A binder for this site on a bacterial SinR family protein had to cover the exposed alanine, leucine and isoleucine side chains of two helices while accommodating the charged and polar groups among and around them. Burying hydrocarbon is generally favorable, but a polar group that loses its water needs a new partner.

Target sequence: MQTFLIGYDLNKTGQDYADLIDAIKKLSSKWWHHLDSTWIIKSNSTAIAIRDILAAHIDDNDELLVVKLTGDGAWAGFNDKGTKWLITNLPTT

Starting minibinder, 85 residues: SKEQEYLNRAKEIFKSIMSGAKNKKLAQEMVSIVNGIKTAEEAAAYVKEIYGRIEKGEPVTKAEERKANSLDVLLAYAAEIKANQ

A model of the two together, with the target as the first chain:
């Protein structure tokens, strides 16, 4: 199971992204959302496959990024719940 | 069979994800792809073939890539359902 960062920039007013958020949550049973436009998920799929699924939920004016995470990461300013999730679920090797 | 049951349940999850899509044409295409697959073995063989060509830098059409990506997500769901039994 791999770890992916999902980032987006949605150029329409916010009521158009509820379906995207629902899709991200359905893509994985393990997700992290402690930034406005950034998610981290665990998945057995690939970055290009995840990108294709989520691309159906955005407009031509929107931007979407999906990248696989390795073991090197750092953070600041998250609460205990957000921090514990990262310690537990970010890749260790 | 149990494997067919897992595949059928994975198809339902896939359709649920795509039901809210803004790009209805793209969503219908992907749903049609996953509905057309009869076995997990068929899907896995296609994904392996296409991803293998991508890794080697060999030509892959947009349609072939989309089919492989849709089937890869379907298989990921089927595997997760099986692991949670």
């Amino acid at each position: 199971m791999q770890t992916f960062l999902i980032g987006y920039d949605l150029n329409k007013t916010g009521q158009d992204y509820a379906d995207l958020i629902d899709a991200i949550k359905k893509l994985s049973s393990k997700w992290w959302h402690h930034l406005d436009s950034t998610w981290i998920i665990k998945s057995n799929s690939t970055a290009i496959a995840i990108r294709d699924i989520l691309a159906a939920h955005i407009d031509d004016n929107d931007e979407l990024l999906v990248v696989k995470l390795t073991g090197d990461g750092a953070w600041a300013g998250f609460n205990d719940k957000g921090t514990k999730w990262l310690i537990t679920n970010l890749p260790t090797t | 069979s149990k494997e067919q049951e897992y595949l059928n349940r994975a198809k339902e999850i896939f359709k649920s994800i795509m039901s809210g899509a803004k790009n209805k044409k793209l969503a219908q295409e992907m749903v049609s792809i996953v509905n057309g697959i009869k076995t997990a073995e068929e899907a896995a063989a296609y994904v392996k073939e296409i991803y293998g060509r991508i890794e080697k830098g060999e030509p892959v059409t947009k349609a072939e890539e989309r089919k492989a990506n849709s089937l890869d997500v379907l298989l990921a769901y089927a595997a997760e359902i099986k692991a949670n039994q």

All structures and outcomes described here were computed rather than measured, and real binding may differ.

In the starting design, binder helix 1 lay against target Ala23, Lys26 and Ile53, and the following loop crossed target Ala56. Helices 2, 3 and 4 met the target between Asn44 and Ala56, with helix 4 also reaching Leu27 and Ser29. Each variant was made from, and compared with, the best design at that point, here called the template.

## Variant 1: G52S

G52S probably made little difference to predicted binding. Neither glycine nor serine at this position in binder helix 3 kept a steady contact with the target, so the added hydroxyl had no evident partner across the interface. The starting design remained the template.

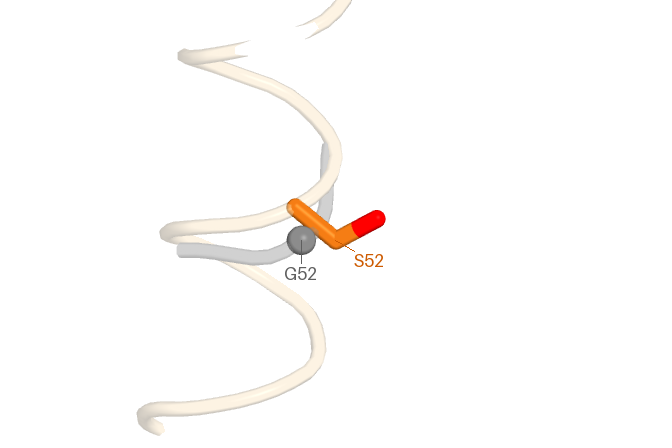
The G52S site, with the old residue in gray and the new in orange; target residues, otherwise blue, are too distant to be drawn. These views use one predicted model apiece and draw its polar contacts as dashes; the description keeps to bonds found in a majority of the models.

## Variant 2: N23Y

The N23Y variant was predicted to destabilize binding. Like the original asparagine in the binder loop, tyrosine rested on target Ala56 and shared a main-chain hydrogen bond with it. It also reached target Asp59 and hydrogen-bonded to Asp60. However, neighboring binder Lys22 lost its hydrogen bond to the backbone of target Asp16 and approached the like charge of target Lys12, which may have outweighed these gains. Asn23 was retained.

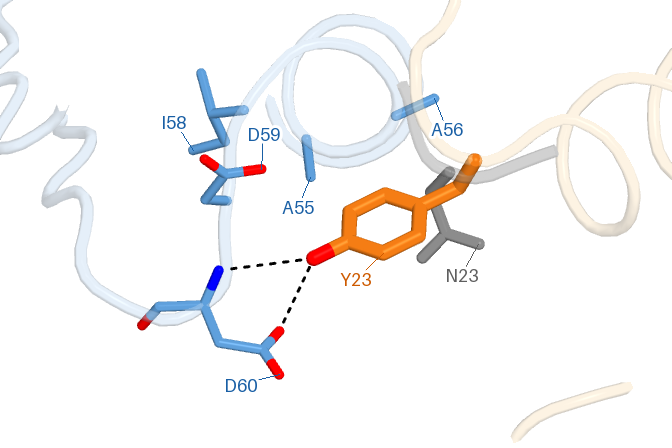
N23Y beside target Ala56, Ile58, Asp59 and Asp60.

## Variant 3: A21I

A21I was expected to be strongly detrimental to binding relative to the template. Ala21, in the same binder loop, had set its methyl group against target Ala56. With isoleucine, the binder could not be placed reliably on the target. The branched side chain may have been too bulky for this close approach, and the change was discarded.

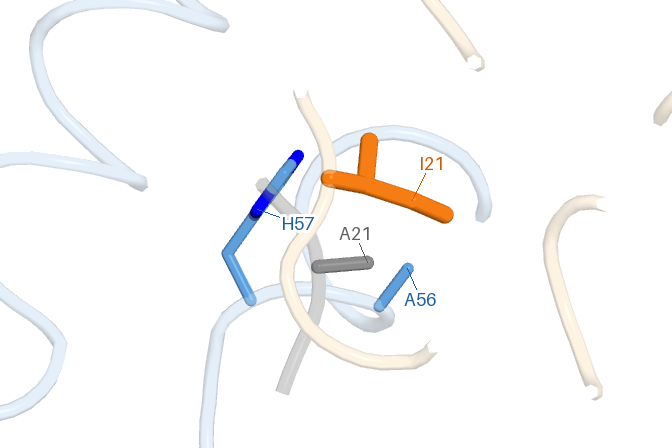
A21I with target Ala56 and His57.

## Variant 4: Y51M

Relative to the template, Y51M weakened the modelled association. Tyr51 of binder helix 3 had hydrogen-bonded to target Thr46 and lain against Thr46 and Ile48. Methionine, flexible and without a hydroxyl, made no lasting contact, and the salt bridge from binder Glu65 to target Arg51 also disappeared. The template kept its tyrosine.

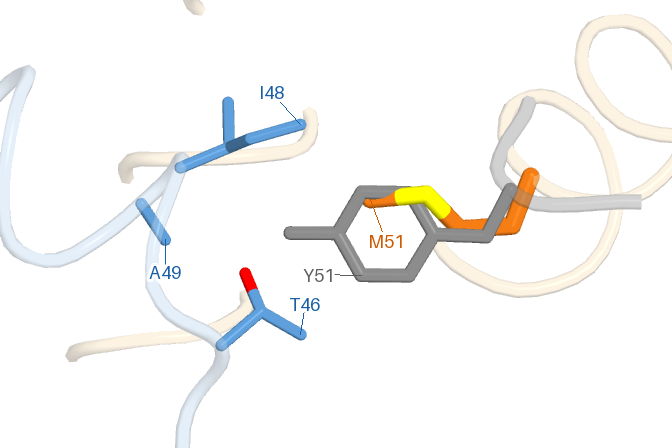
Y51M near target Thr46, Ile48 and Ala49.

## Variant 5: N69D

N69D likely disfavored complex formation in the prediction. Asn69 of binder helix 4 had nestled against target Ile48, Ala49 and Asp52, forming a hydrogen bond with Asp52. Aspartate preserved the packing but lost that bond and put a negative charge beside the target carboxylate. Exchanging an amide donor for a repulsive group plausibly explained the loss, and the change was not adopted.

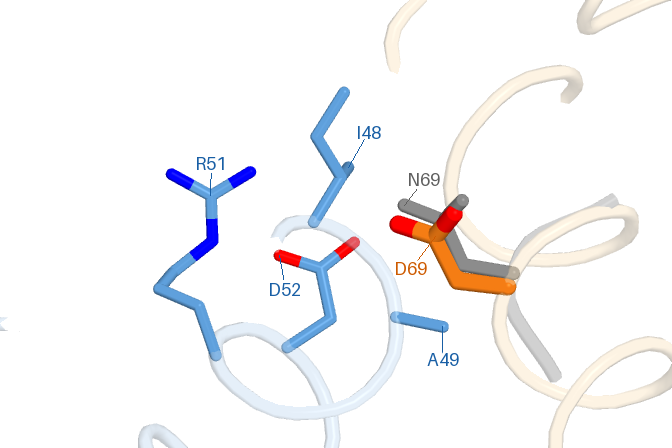
N69D among target Ile48, Ala49, Arg51 and Asp52.

## Variant 6: E65H

E65H probably impaired binding, as modelled. Histidine at this position in binder helix 4 touched target Ile48 instead of forming the glutamate's salt bridge with Arg51, while binder Tyr51 lost its own contact with Ile48. The new packing appeared a poor substitute for the charge pair, and Glu65 stayed.

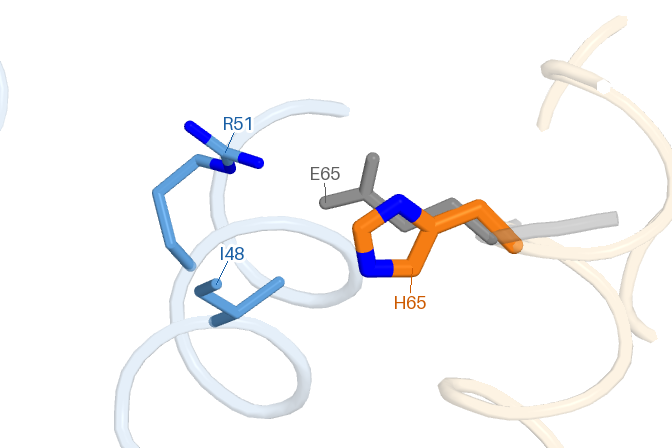
E65H with target Ile48 and Arg51.

## Variant 7: Y51K

For Y51K, the computed effect on binding was destabilizing. Lysine only grazed target Thr46, reproducing neither the tyrosine's hydrogen bond nor its packing, and binder Glu65 again parted from target Arg51. New contacts elsewhere, including binder Ala21 against target His57, apparently did not compensate. The template was unchanged.

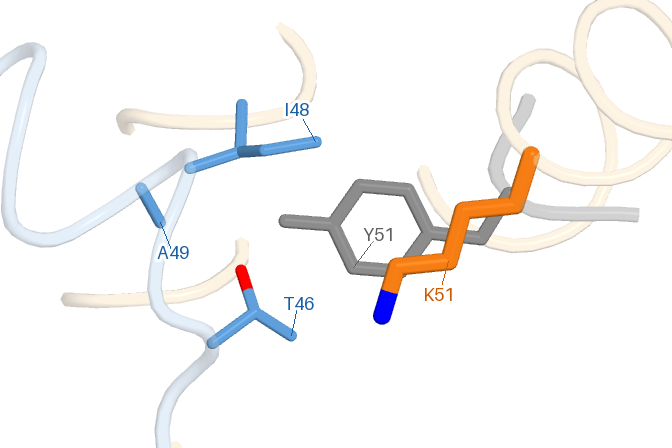
Y51K beside target Thr46, Ile48 and Ala49.

## Variant 8: Y51V

Compared with the template, Y51V was predicted to be detrimental to binding. Valine was presumably too short to span the gap from binder helix 3 to target Thr46 and Ile48, since it held no steady contact. The salt bridge to target Arg51 was lost as well, and the variant was set aside.

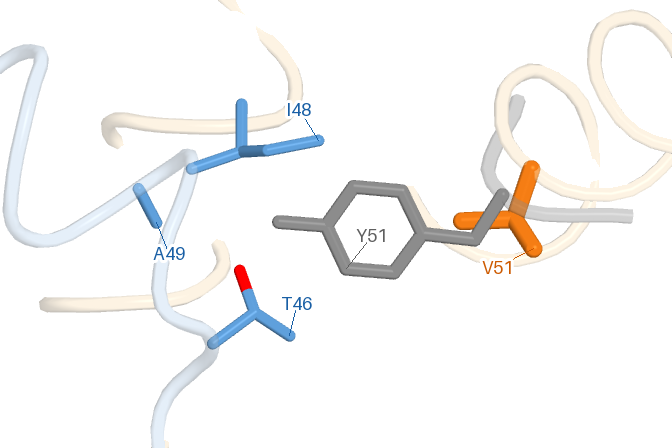
Y51V with target Thr46, Ile48 and Ala49.

## Variant 9: A79M

Relative to the template, A79M strengthened the predicted association. Ala79, toward the end of binder helix 4, had made no persistent contact, whereas methionine lay against target Asn44. The longer, flexible side chain probably extended the interface by reaching a loop that a methyl group could not. This variant became the template.

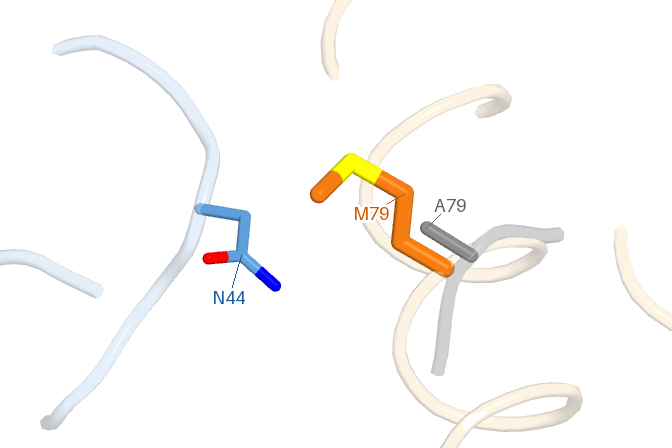
A79M next to target Asn44.

## Variant 10: Y51I

Y51I was expected to disfavor complex formation strongly. Isoleucine kept none of the tyrosine's contacts with target Thr46 and Ile48. Binder Glu65 lost its salt bridge to target Arg51, and binder Met18 left target Ile53. Together with the earlier replacements, this suggested that hydrophobicity could not stand in for the reach and hydroxyl of tyrosine. The A79M template was retained.

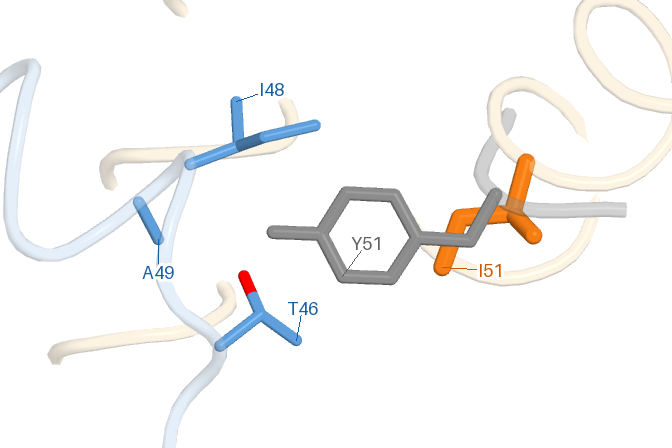
Y51I near target Thr46, Ile48 and Ala49.

## Variant 11: M30F

M30F probably left predicted binding much as it was. Met30 of binder helix 2 had touched target Asp52, and phenylalanine added packing against Ile53. Any benefit may have been offset as binder Glu65 neared the like charge of target Asp52 and binder Lys22 withdrew from target Ile58. The change was not carried forward.

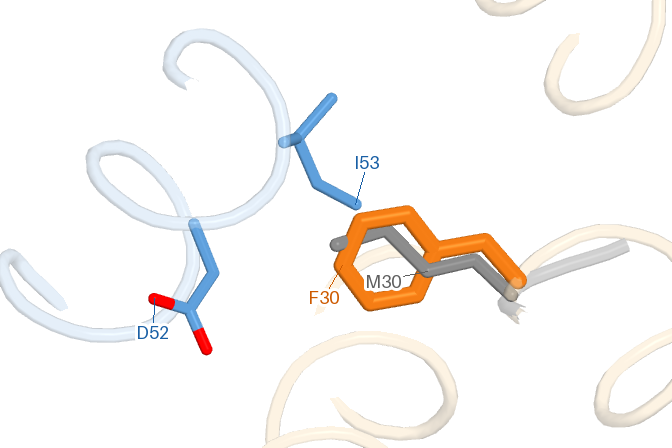
M30F beside target Asp52 and Ile53.

## Variant 12: F14I

The prediction for F14I was a less stable complex. Phe14 of binder helix 1 had rested on target Ile53, but the shorter isoleucine found no steady partner. Although binder Asp72 gained contacts with target Thr46 and Ala49, these seemed insufficient to replace the aromatic packing. Phe14 was kept.

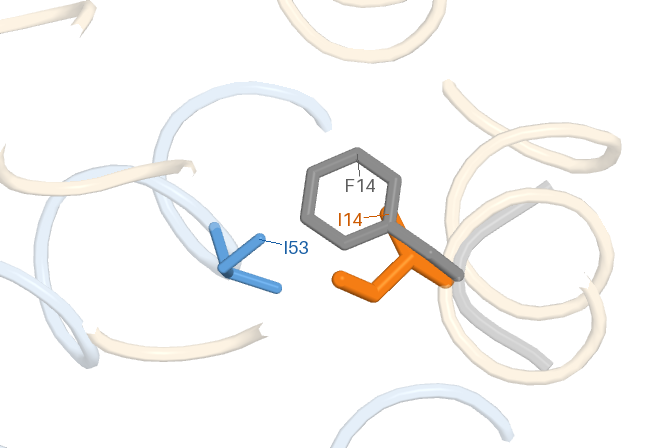
F14I with target Ile53.

## Variant 13: N69H

N69H was likely detrimental to modelled binding relative to the template. Histidine preserved both the packing on target Ile48, Ala49 and Asp52 and the hydrogen bond to Asp52. The losses lay elsewhere, as binder Tyr51, Glu65 and Met18 separated from target Ile48, Arg51 and Ile53, respectively. The larger ring may have disturbed the surrounding fit, and the template kept asparagine.

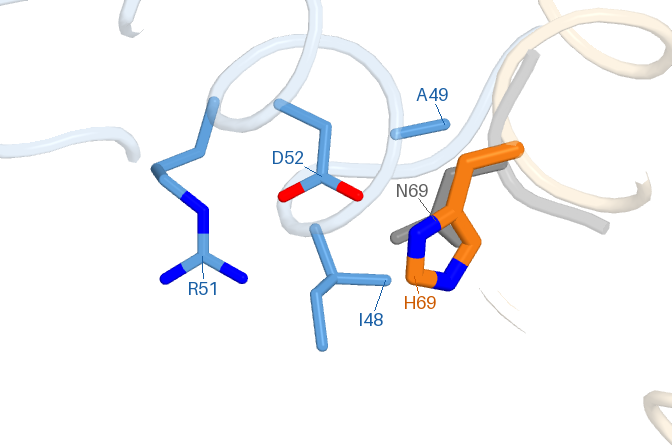
N69H among target Ile48, Ala49, Arg51 and Asp52.

## Variant 14: E80I

Against the template, E80I weakened the computed association. Glu80 of binder helix 4 had hydrogen-bonded to the side chain and backbone of target Ser29. The isoleucine side chain could form no such bonds and made no stable contact, while binder Asp72 lost its hydrogen bond to target Ser45. This edge of the site appeared to prefer a polar partner, and Glu80 remained.

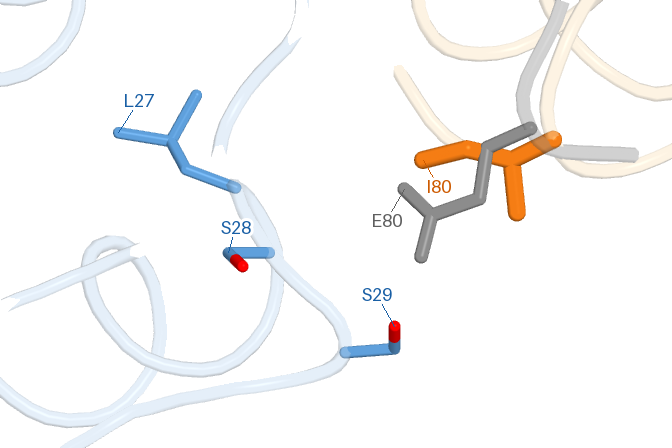
E80I near target Leu27, Ser28 and Ser29.

## Variant 15: R66Q

R66Q was predicted to leave complex formation essentially unaffected. Arginine and glutamine at this position in binder helix 4 each only brushed target Asp52, suggesting that the positive charge had contributed little despite the nearby carboxylate. The template stayed as it was.

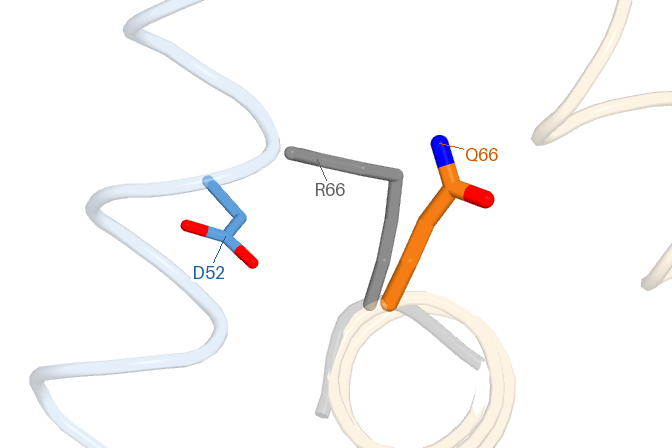
R66Q with target Asp52.

## Variant 16: A21I

A21I, now made on the template carrying Met79, probably impaired predicted binding severely. Replacing the small loop residue that had sat against target Ala56 again left the binder without a dependable placement. The result was consistent with crowding, although no contacts could be read to confirm it. Ala21 was retained.

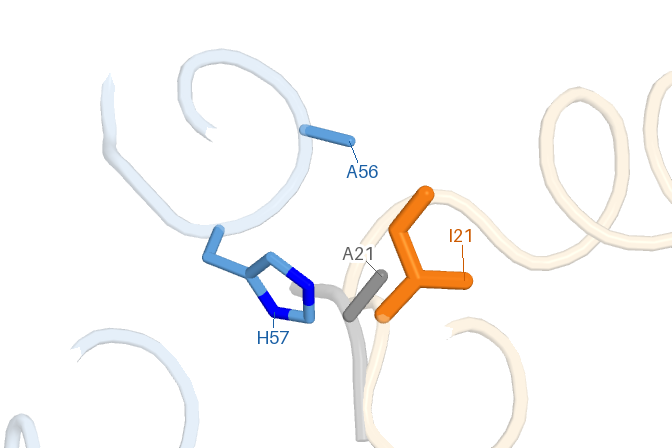
A21I beside target Ala56 and His57.

## Variant 17: N69G

The N69G variant was computed to be strongly destabilizing for binding. Glycine gave up the packing on target Ile48 and Asp52 and the hydrogen bond to Asp52, and scarcely reached Ala49. Its flexibility may also have loosened binder helix 4. With the aspartate and histidine variants, this pointed to a need for a hydrogen-bond donor of about asparagine's size. The change was rejected.

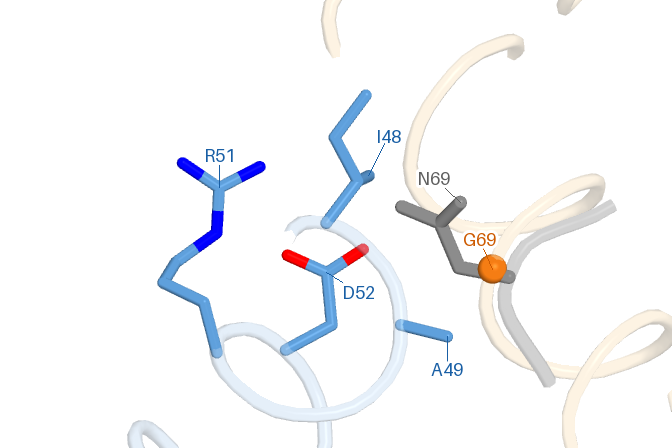
N69G with target Ile48, Ala49, Arg51 and Asp52.

## Variant 18: I13Q

Relative to the template, I13Q was expected to be highly beneficial for binding. Ile13 of binder helix 1 had only skimmed target Lys26, and glutamine made no steady contact. Elsewhere, binder Ile17 gained packing on target Ile53 and binder Asn69 a hydrogen bond to the backbone of target Ile48, although binder Tyr77 left target Leu27 and binder Glu65 neared target Asp52. The binder may have settled more favorably, but the contacts did not clearly explain so large a gain. The change was kept.

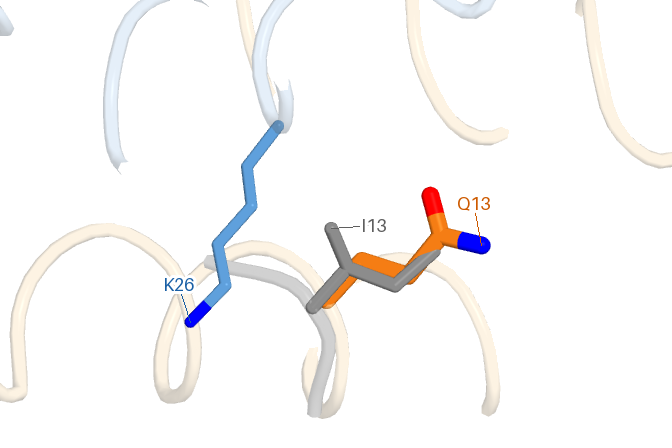
I13Q near target Lys26.

## The resulting design and the preferences of the site

The best design was I13Q+A79M, which had a confidently modelled interface and was predicted to bind far better than the starting design.

Final sequence: SKEQEYLNRAKEQFKSIMSGAKNKKLAQEMVSIVNGIKTAEEAAAYVKEIYGRIEKGEPVTKAEERKANSLDVLLAYAMEIKANQ

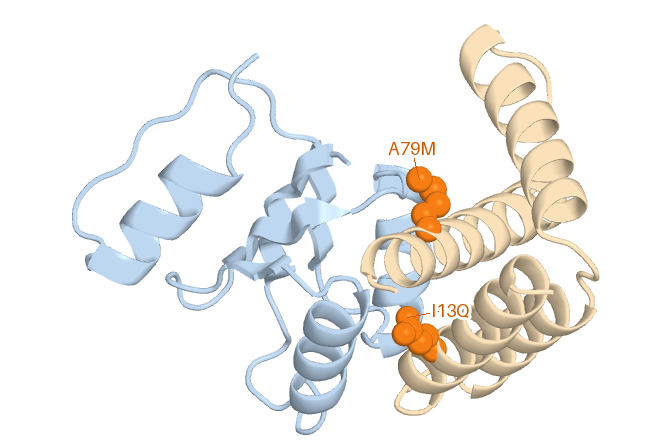
The whole final complex, with the target in pale blue, the binder in pale orange and the side chains of I13Q+A79M as orange spheres.

The predictions favored a binder that covered target Ile53 with hydrophobic side chains, supplied here by Phe14, Ile17, Met18, Met30 and Val73. Of these, only Phe14 and Met30 were varied: phenylalanine was preferred to isoleucine at position 14 and did about as well as methionine at position 30. In the binder loop over target Ala56, they favored a small alanine at position 21 and asparagine over tyrosine at position 23.

Around this patch, the modelled interface relied on matched polar groups. The binder offered an aromatic ring and hydroxyl at Tyr51 for target Thr46 and Ile48, a carboxylate at Glu65 for target Arg51, a compact neutral amide at Asn69 for target Asp52, and a hydrogen-bond acceptor at Glu80 for target Ser29. At the margins, the predictions preferred a methionine at binder position 79, long enough to reach target Asn44, and polar glutamine over isoleucine at position 13. They argued against added bulk in the binder loop, a negative charge, ring or glycine at position 69, and aliphatic replacements for Tyr51 or Glu80.